A binder at this site on the DUF6998 domain-containing protein from unclassified Chloroflexota faced a problem of mixed chemistry. Aromatic rings lay among charged side chains, small hydroxyl groups and exposed backbone. Covering the rings could bury nonpolar surface, but polar groups stripped of water would need new partners. None of the binders here was made or assayed, so every structure and binding effect is a prediction.

Target sequence: MPGFDFSHQTDNELLATYSELMEELRQRQVIRTNNNPVADYAEKVAIESLNLSAVGKEQKGFDAVDRKGRKYQIKGRRLTRHNSSRQLGVIRNLDERLFDYLIAVIFDEAFGVKEIWQIPQAFVTRYATLSQHQNGHIFFADPNTLTTGKGVTRIL

Starting binder: NSSGLTGAEQEENQIFIAYQERVLEELEESMARDQKKMAEIEAEAAASGGMSKEQKEDYEELKQQYAMSMDQYEYVYGRREEALAQ

Predicted starting complex, target first:
Amino acid sequence: MPGFDFSHQTDNELLATYSELMEELRQRQVIRTNNNPVADYAEKVAIESLNLSAVGKEQKGFDAVDRKGRKYQIKGRRLTRHNSSRQLGVIRNLDERLFDYLIAVIFDEAFGVKEIWQIPQAFVTRYATLSQHQNGHIFFADPNTLTTGKGVTRIL
Amino acid sequence: NSSGLTGAEQEENQIFIAYQERVLEELEESMARDQKKMAEIEAEAAASGGMSKEQKEDYEELKQQYAMSMDQYEYVYGRREEALAQ
């Protein structure tokens, strides 16, 4: 892949380039908005990898379904040189059991897909921790725990 | 023993404890990163005679992130201790 040399660009030129790149990704339906490529791309990757159907934005508690009607919530995490945390985005209303599976999509810094985990709701409920500040539960996609987790499947 | 637990239940309990310990490690790392960034802002502000508006906003965000991590740490630590007592 050719390297991009940004050293001759002003801050504004870099932001303009970012804006055009995000719009192209949106037109390709890699992302849905210009502001959250990790979450949007994780959904695209999970839906394609598991042959799911996306649901409308008004659906509470899940993002996709399979043809058997099982419900999937999808979370993405990009691991960077500055922050390699595996904490996924907050899960709201976990106690309402609105999904059957959590899909965790883990990216490397360059958005290469490193891992895809299918995690049963019961596992998430057992291991996730309440965060009163975030008004929801947090879950860490720890590969050692997921490897041994009952009902957990590694897709990739 | 705390061992109303079967062998399979004891094994799952050990996996649960290991998970909590991994989470505690991640929270410690997160808090350390936030403290380092806050200290950097404090040093820059001391050299400049005060914090800029941007520095105040960044500092306050870091304080909130740190507080969230600390509350999480206490909760996860308690879950680990309860599991150890089983």

The binder met the target with two helices. Each mutant was compared with the parent sequence, meaning the best design up to that point.

Mutant 1: position 26

The mutation was E to Q at position 26, in the binder's first helix. The glutamate hydrogen-bonded to target S85 and the R86 backbone, and lay against S85 and F140. In the model, binding moved neither up nor down, and the parent stayed. Glutamine kept those hydrogen bonds and the F140 contact, suggesting that a neutral amide could serve in this background.

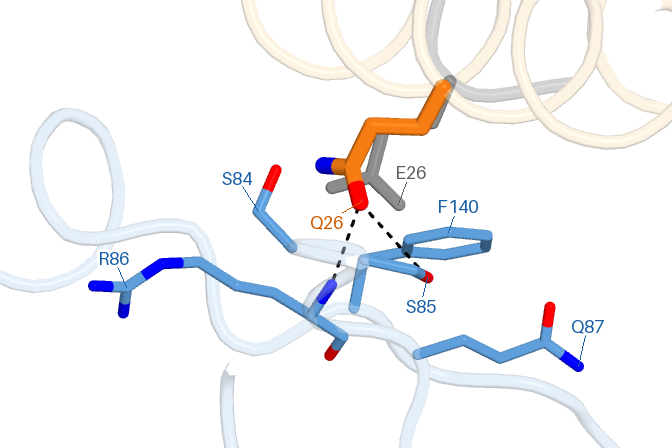
E to Q at position 26 near target S85, R86 and F140, with the old side chain gray, the new one orange and target residues blue. Throughout, dashed lines are the polar contacts of just the one model drawn; the text goes by what most predictions agree on, which may be fewer bonds.

Mutant 2: position 12

Next came E to W at position 12, also in the first helix, where glutamate formed a salt bridge with target R126 and a hydrogen bond to Y127. The predicted effect was strongly unfavorable. Tryptophan only grazed target K150, and its bulk apparently offered nothing to replace the polar pairing.

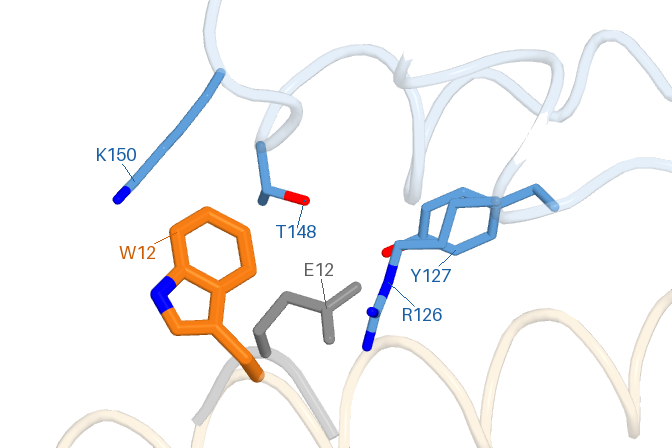
E to W at position 12, with target R126, Y127, T148 and K150.

Mutant 3: position 12

E to A at position 12 trimmed the same partner of target R126 and Y127 to a methyl group. This mutant was predicted to bind far more loosely than the parent. Alanine scarcely reached R126. Since a small residue also fared badly, the missing carboxylate seemed a better explanation than crowding.

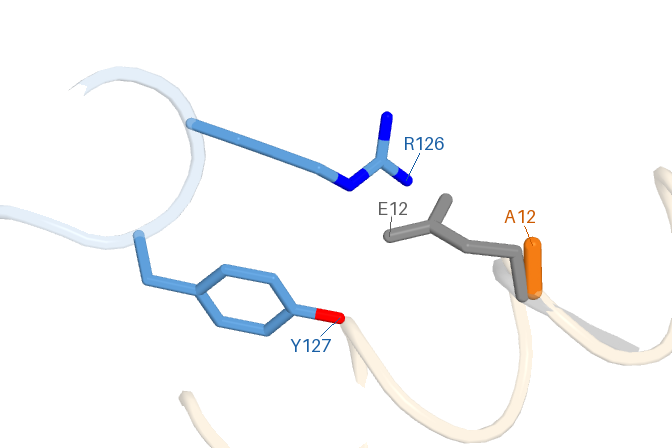
E to A at position 12, with target R126 and Y127.

Mutant 4: position 12

E to R at position 12 reversed the charge facing target R126 and Y127. Modelled binding fell sharply. The arginine made little contact with R126 and kept neither polar interaction. Repulsion may have contributed, but all three substitutions shared the loss of the acid, and none was retained.

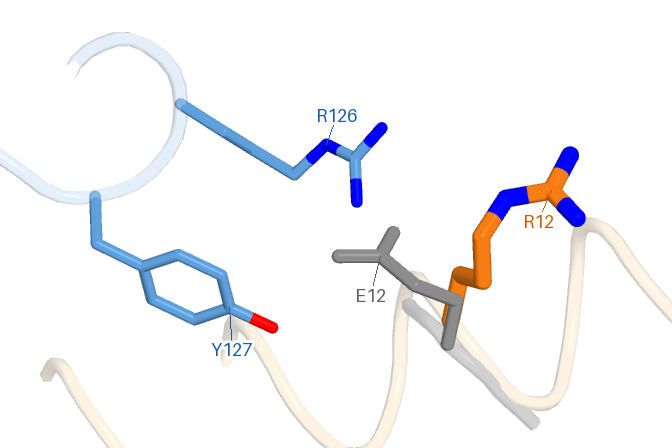
E to R at position 12, with target R126 and Y127.

Mutant 5: position 16

F to Q at position 16 replaced a first-helix ring that rested on target R126 and Y127. The computed effect was unfavorable. Glutamine still touched Y127 and added a hydrogen bond to the R126 backbone, but binder R79 lost its bonds to the backbone of both residues. A flat ring probably covered this surface better than a flexible amide.

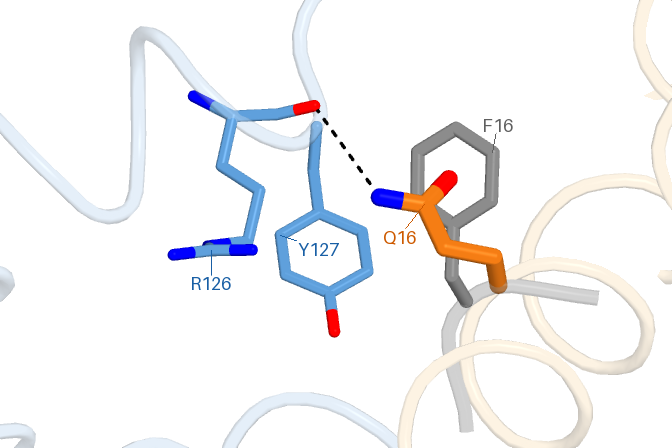
F to Q at position 16, with target R126 and Y127.

Mutant 6: position 15

The mutation was I to L at position 15, in the first helix, where isoleucine only brushed target Y127, T145 and T148. Predicted binding was tighter, and this mutant became the parent sequence. Leucine settled against Y127 and T145. It branches one carbon farther from the backbone than its isomer, which probably put its methyl groups within better reach.

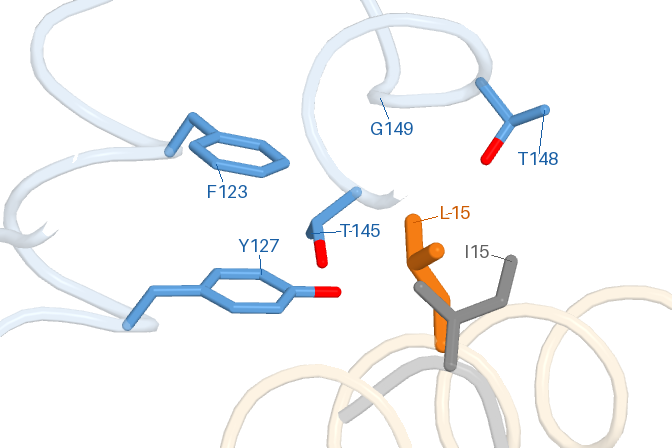
I to L at position 15, with target F123, Y127, T145, T148 and G149.

Mutant 7: position 27

L to F at position 27 changed a first-helix leucine that made only marginal contact with target F140. In the model, binding rose, and the mutation was carried forward with L15. Phenylalanine lay against target I138 and F140, and binder Q72 gained a hydrogen bond to target S131. The larger side chain likely bridged a gap to this hydrophobic patch.

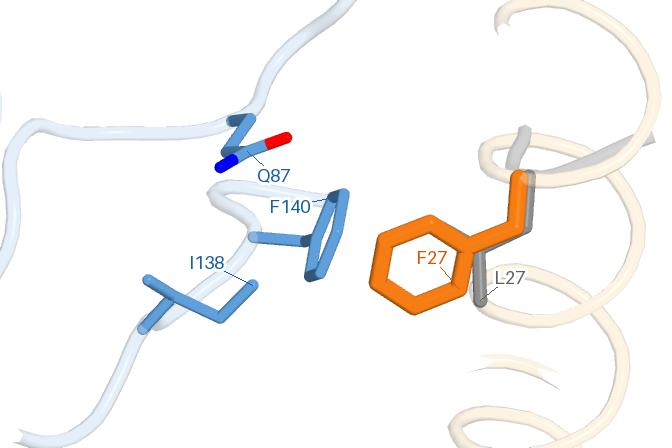
L to F at position 27, with target Q87, I138 and F140.

Mutant 8: position 19

Y to W at position 19 altered the middle of the first helix's binding face. Tyrosine sat against target Y127, F139, F140 and T145 and hydrogen-bonded to the F140 backbone. The predicted effect was very unfavorable. Tryptophan reached additional target residues, F123 and L146, but bonded to the backbone of Y127 instead of F140. Broader contact apparently could not make up for the altered fit and lost bond.

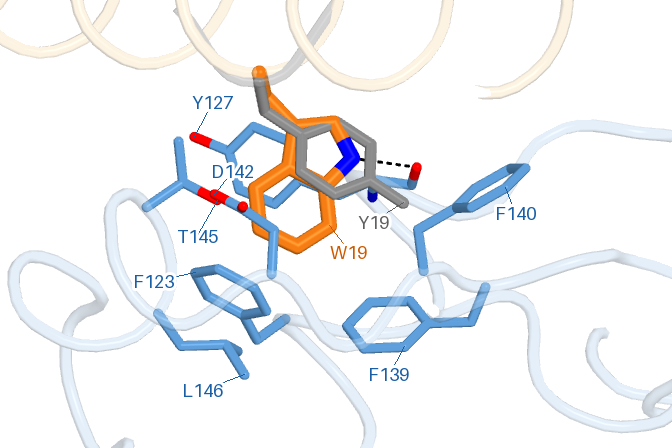
Y to W at position 19, with target F123, Y127, F139, F140, T145 and L146.

Mutant 9: position 26

E to Q at position 26 returned, now in a parent carrying L15 and F27. Glutamate still engaged target S85, F140 and the R86 backbone. This time the prediction was looser binding, so glutamate stayed. Glutamine again kept the hydrogen bonds, but binder Y19 lost contact with target F139, and binder F27 with target I138. The mutation's cost may therefore have depended on the surrounding packing.

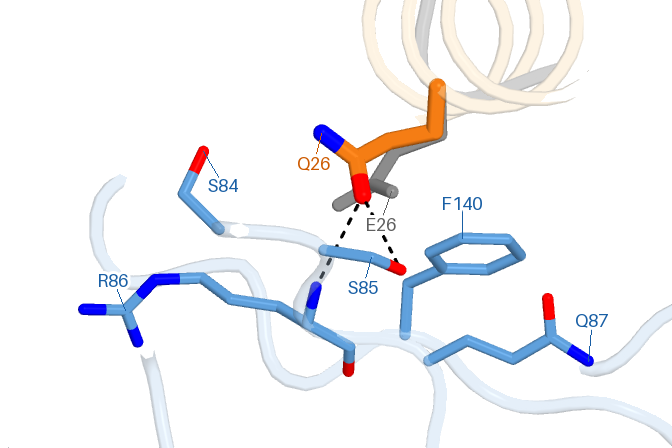
E to Q at position 26, with target S85, R86 and F140.

Mutant 10: position 15

L to F at position 15 enlarged the side chain resting on target Y127 and T145. Computed binding declined, and leucine was kept. The ring extended to target F123 and G149, while binder Y19 lost its packing against target F140. Together with the isoleucine result, this suggested a space suited to leucine's shape, where extra bulk disturbed a neighbor.

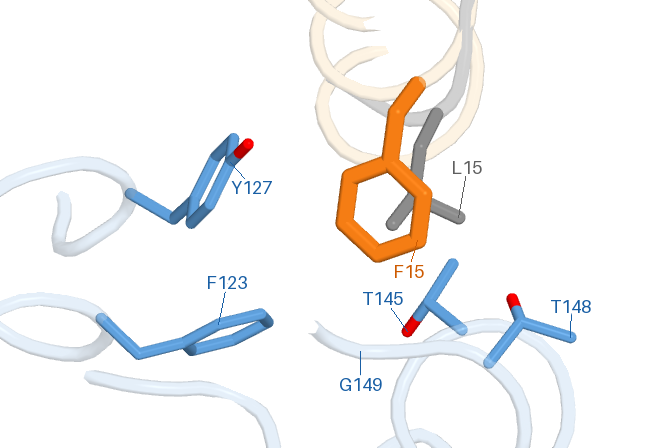
L to F at position 15, with target F123, Y127, T145 and G149.

Mutant 11: position 75

The mutation was Y to K at position 75, in the second helix, where tyrosine lay on target T129 and L130. The predicted effect was favorable, and this mutant became the parent sequence. Lysine only skimmed target T129, L130 and Q132, so its own contacts did not explain the gain. Removing the ring may have let the helix settle: binder Q72 now packed against target S131 and I138, and binder R79 regained a bond to the target Y127 backbone, although binder F27 lost contact with I138.

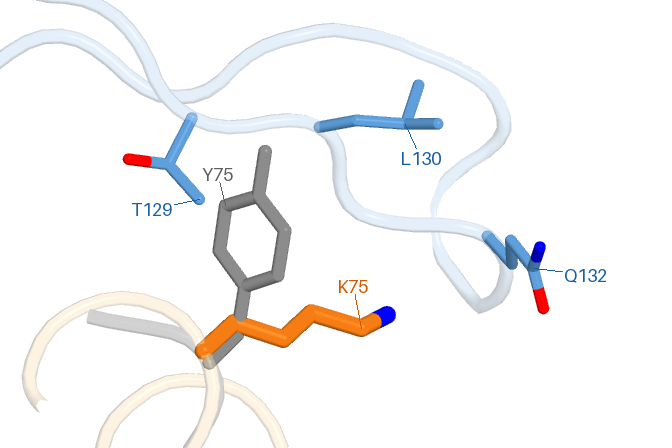
Y to K at position 75, with target T129, L130 and Q132.

Mutant 12: position 19

Y to L at position 19 removed both the ring lying among target Y127, F139, F140 and T145 and the hydroxyl available to the F140 backbone. Binding was predicted to be much looser than the parent's. The model could not place this binder with confidence, so no new contacts could be read. Leucine presumably lacked both the reach and the polar tip for this spot.

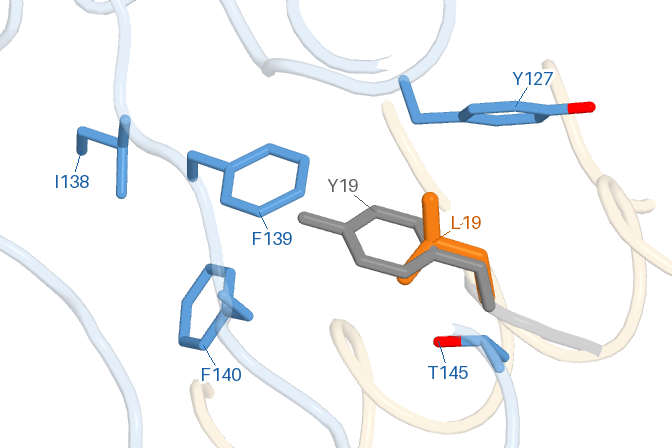
Y to L at position 19, with target Y127, I138, F139, F140 and T145.

Mutant 13: position 19

Y to F at position 19 removed only the hydroxyl from the tyrosine bonded to the target F140 backbone. Modelled binding went down, though less steeply than with leucine. Phenylalanine still met target Y127, F139 and T145 but lost both the bond and the packing with F140. Ring and hydroxyl each appeared to contribute, and tyrosine stayed.

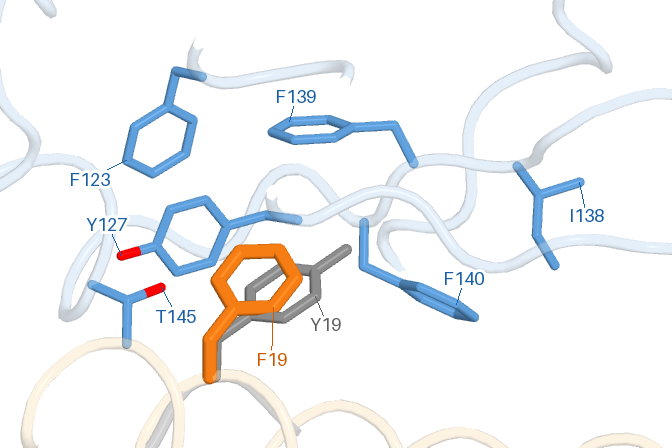
Y to F at position 19, with target Y127, F139, F140 and T145.

Mutant 14: position 12

E to A at position 12 was repeated in the parent carrying L15, F27 and K75, where glutamate still paired with target R126 and Y127. The computed effect was unfavorable, though milder than before. Alanine barely reached Y127, while binder K75 gained contact with target T129 and a bond to the L130 backbone. The rest of the interface may have cushioned the loss, but the acid was kept.

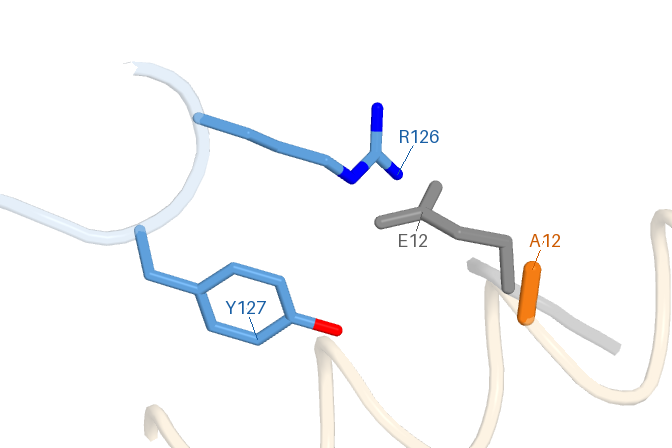
E to A at position 12, with target R126 and Y127.

Mutant 15: position 79

R to E at position 79 reversed a second-helix charge lying close to target R126, itself positive. The arginine hydrogen-bonded to the backbone of target R126, Y127 and A128, and both bonded to and rested on T129. The mutant was expected to bind more loosely, and arginine stayed. Glutamate kept only a hydrogen bond to T129. A carboxylate cannot donate to backbone carbonyls, and that loss probably outweighed any relief from repulsion.

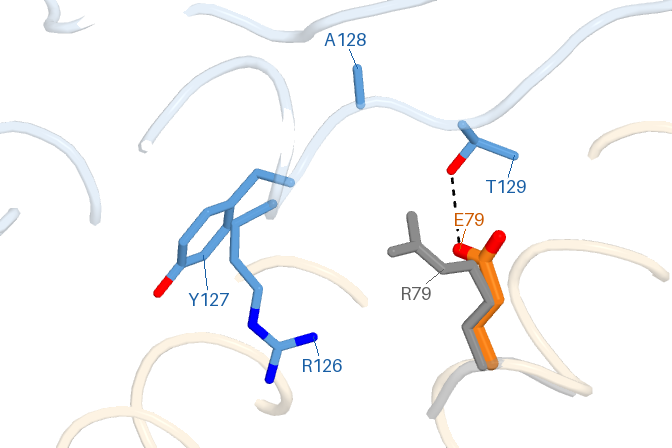
R to E at position 79, with target R126, Y127, A128 and T129.

Mutant 16: position 68

M to L at position 68 changed a second-helix methionine resting on target H133. Predicted binding stayed about level, and the parent was unchanged. Leucine made the same contact, suggesting that either medium-sized nonpolar side chain could cover the histidine.

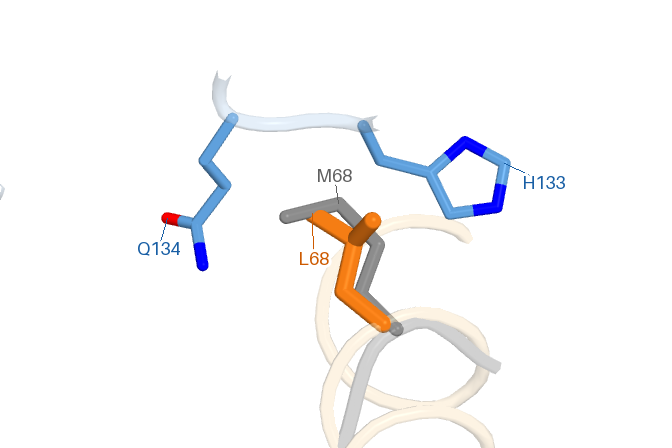
M to L at position 68, with target H133 and Q134.

The best design carried I to L at position 15, L to F at position 27 and Y to K at position 75. It was predicted to bind far better than the starting binder, with a confidently modelled interface.

Final binder: NSSGLTGAEQEENQLFIAYQERVLEEFEESMARDQKKMAEIEAEAAASGGMSKEQKEDYEELKQQYAMSMDQYEKVYGRREEALAQ

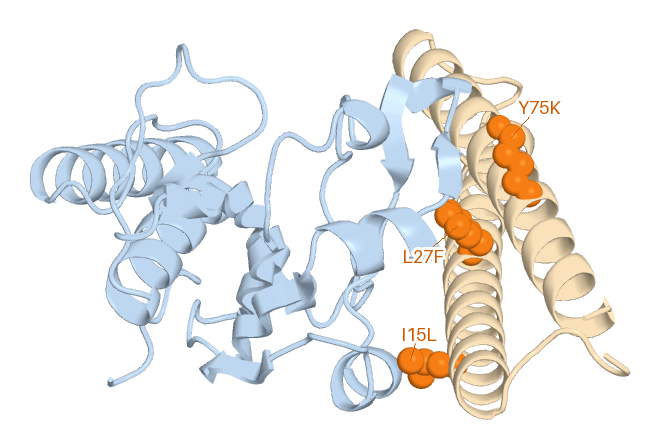
The final complex, with the target pale blue, the binder pale orange and the side chains changed from the start as orange spheres.

The predictions favored a binder anchored by an acid at position 12, paired with target R126 and Y127, and by tyrosine at position 19, its ring among the target's aromatics and its hydroxyl at the F140 backbone. Around these, they favored leucine at 15 against target Y127 and T145, phenylalanine at 16 over R126 and Y127, and phenylalanine at 27 against F140. Glutamate was the safer choice at 26, beside target S85 and R86.

On the second helix, the predictions favored arginine at 79 as a donor to the target backbone from R126 to A128, despite the nearby like charge. Lysine was preferred to tyrosine at 75, for uncertain reasons, and position 68 accepted methionine or leucine. The changes to avoid were removing the acid at 12, replacing the tyrosine at 19, trading the ring at 16 for an amide, reversing the charge at 79, and adding bulk at 15. Extra contact tended to help predicted binding where it filled a gap and left the anchoring residues undisturbed.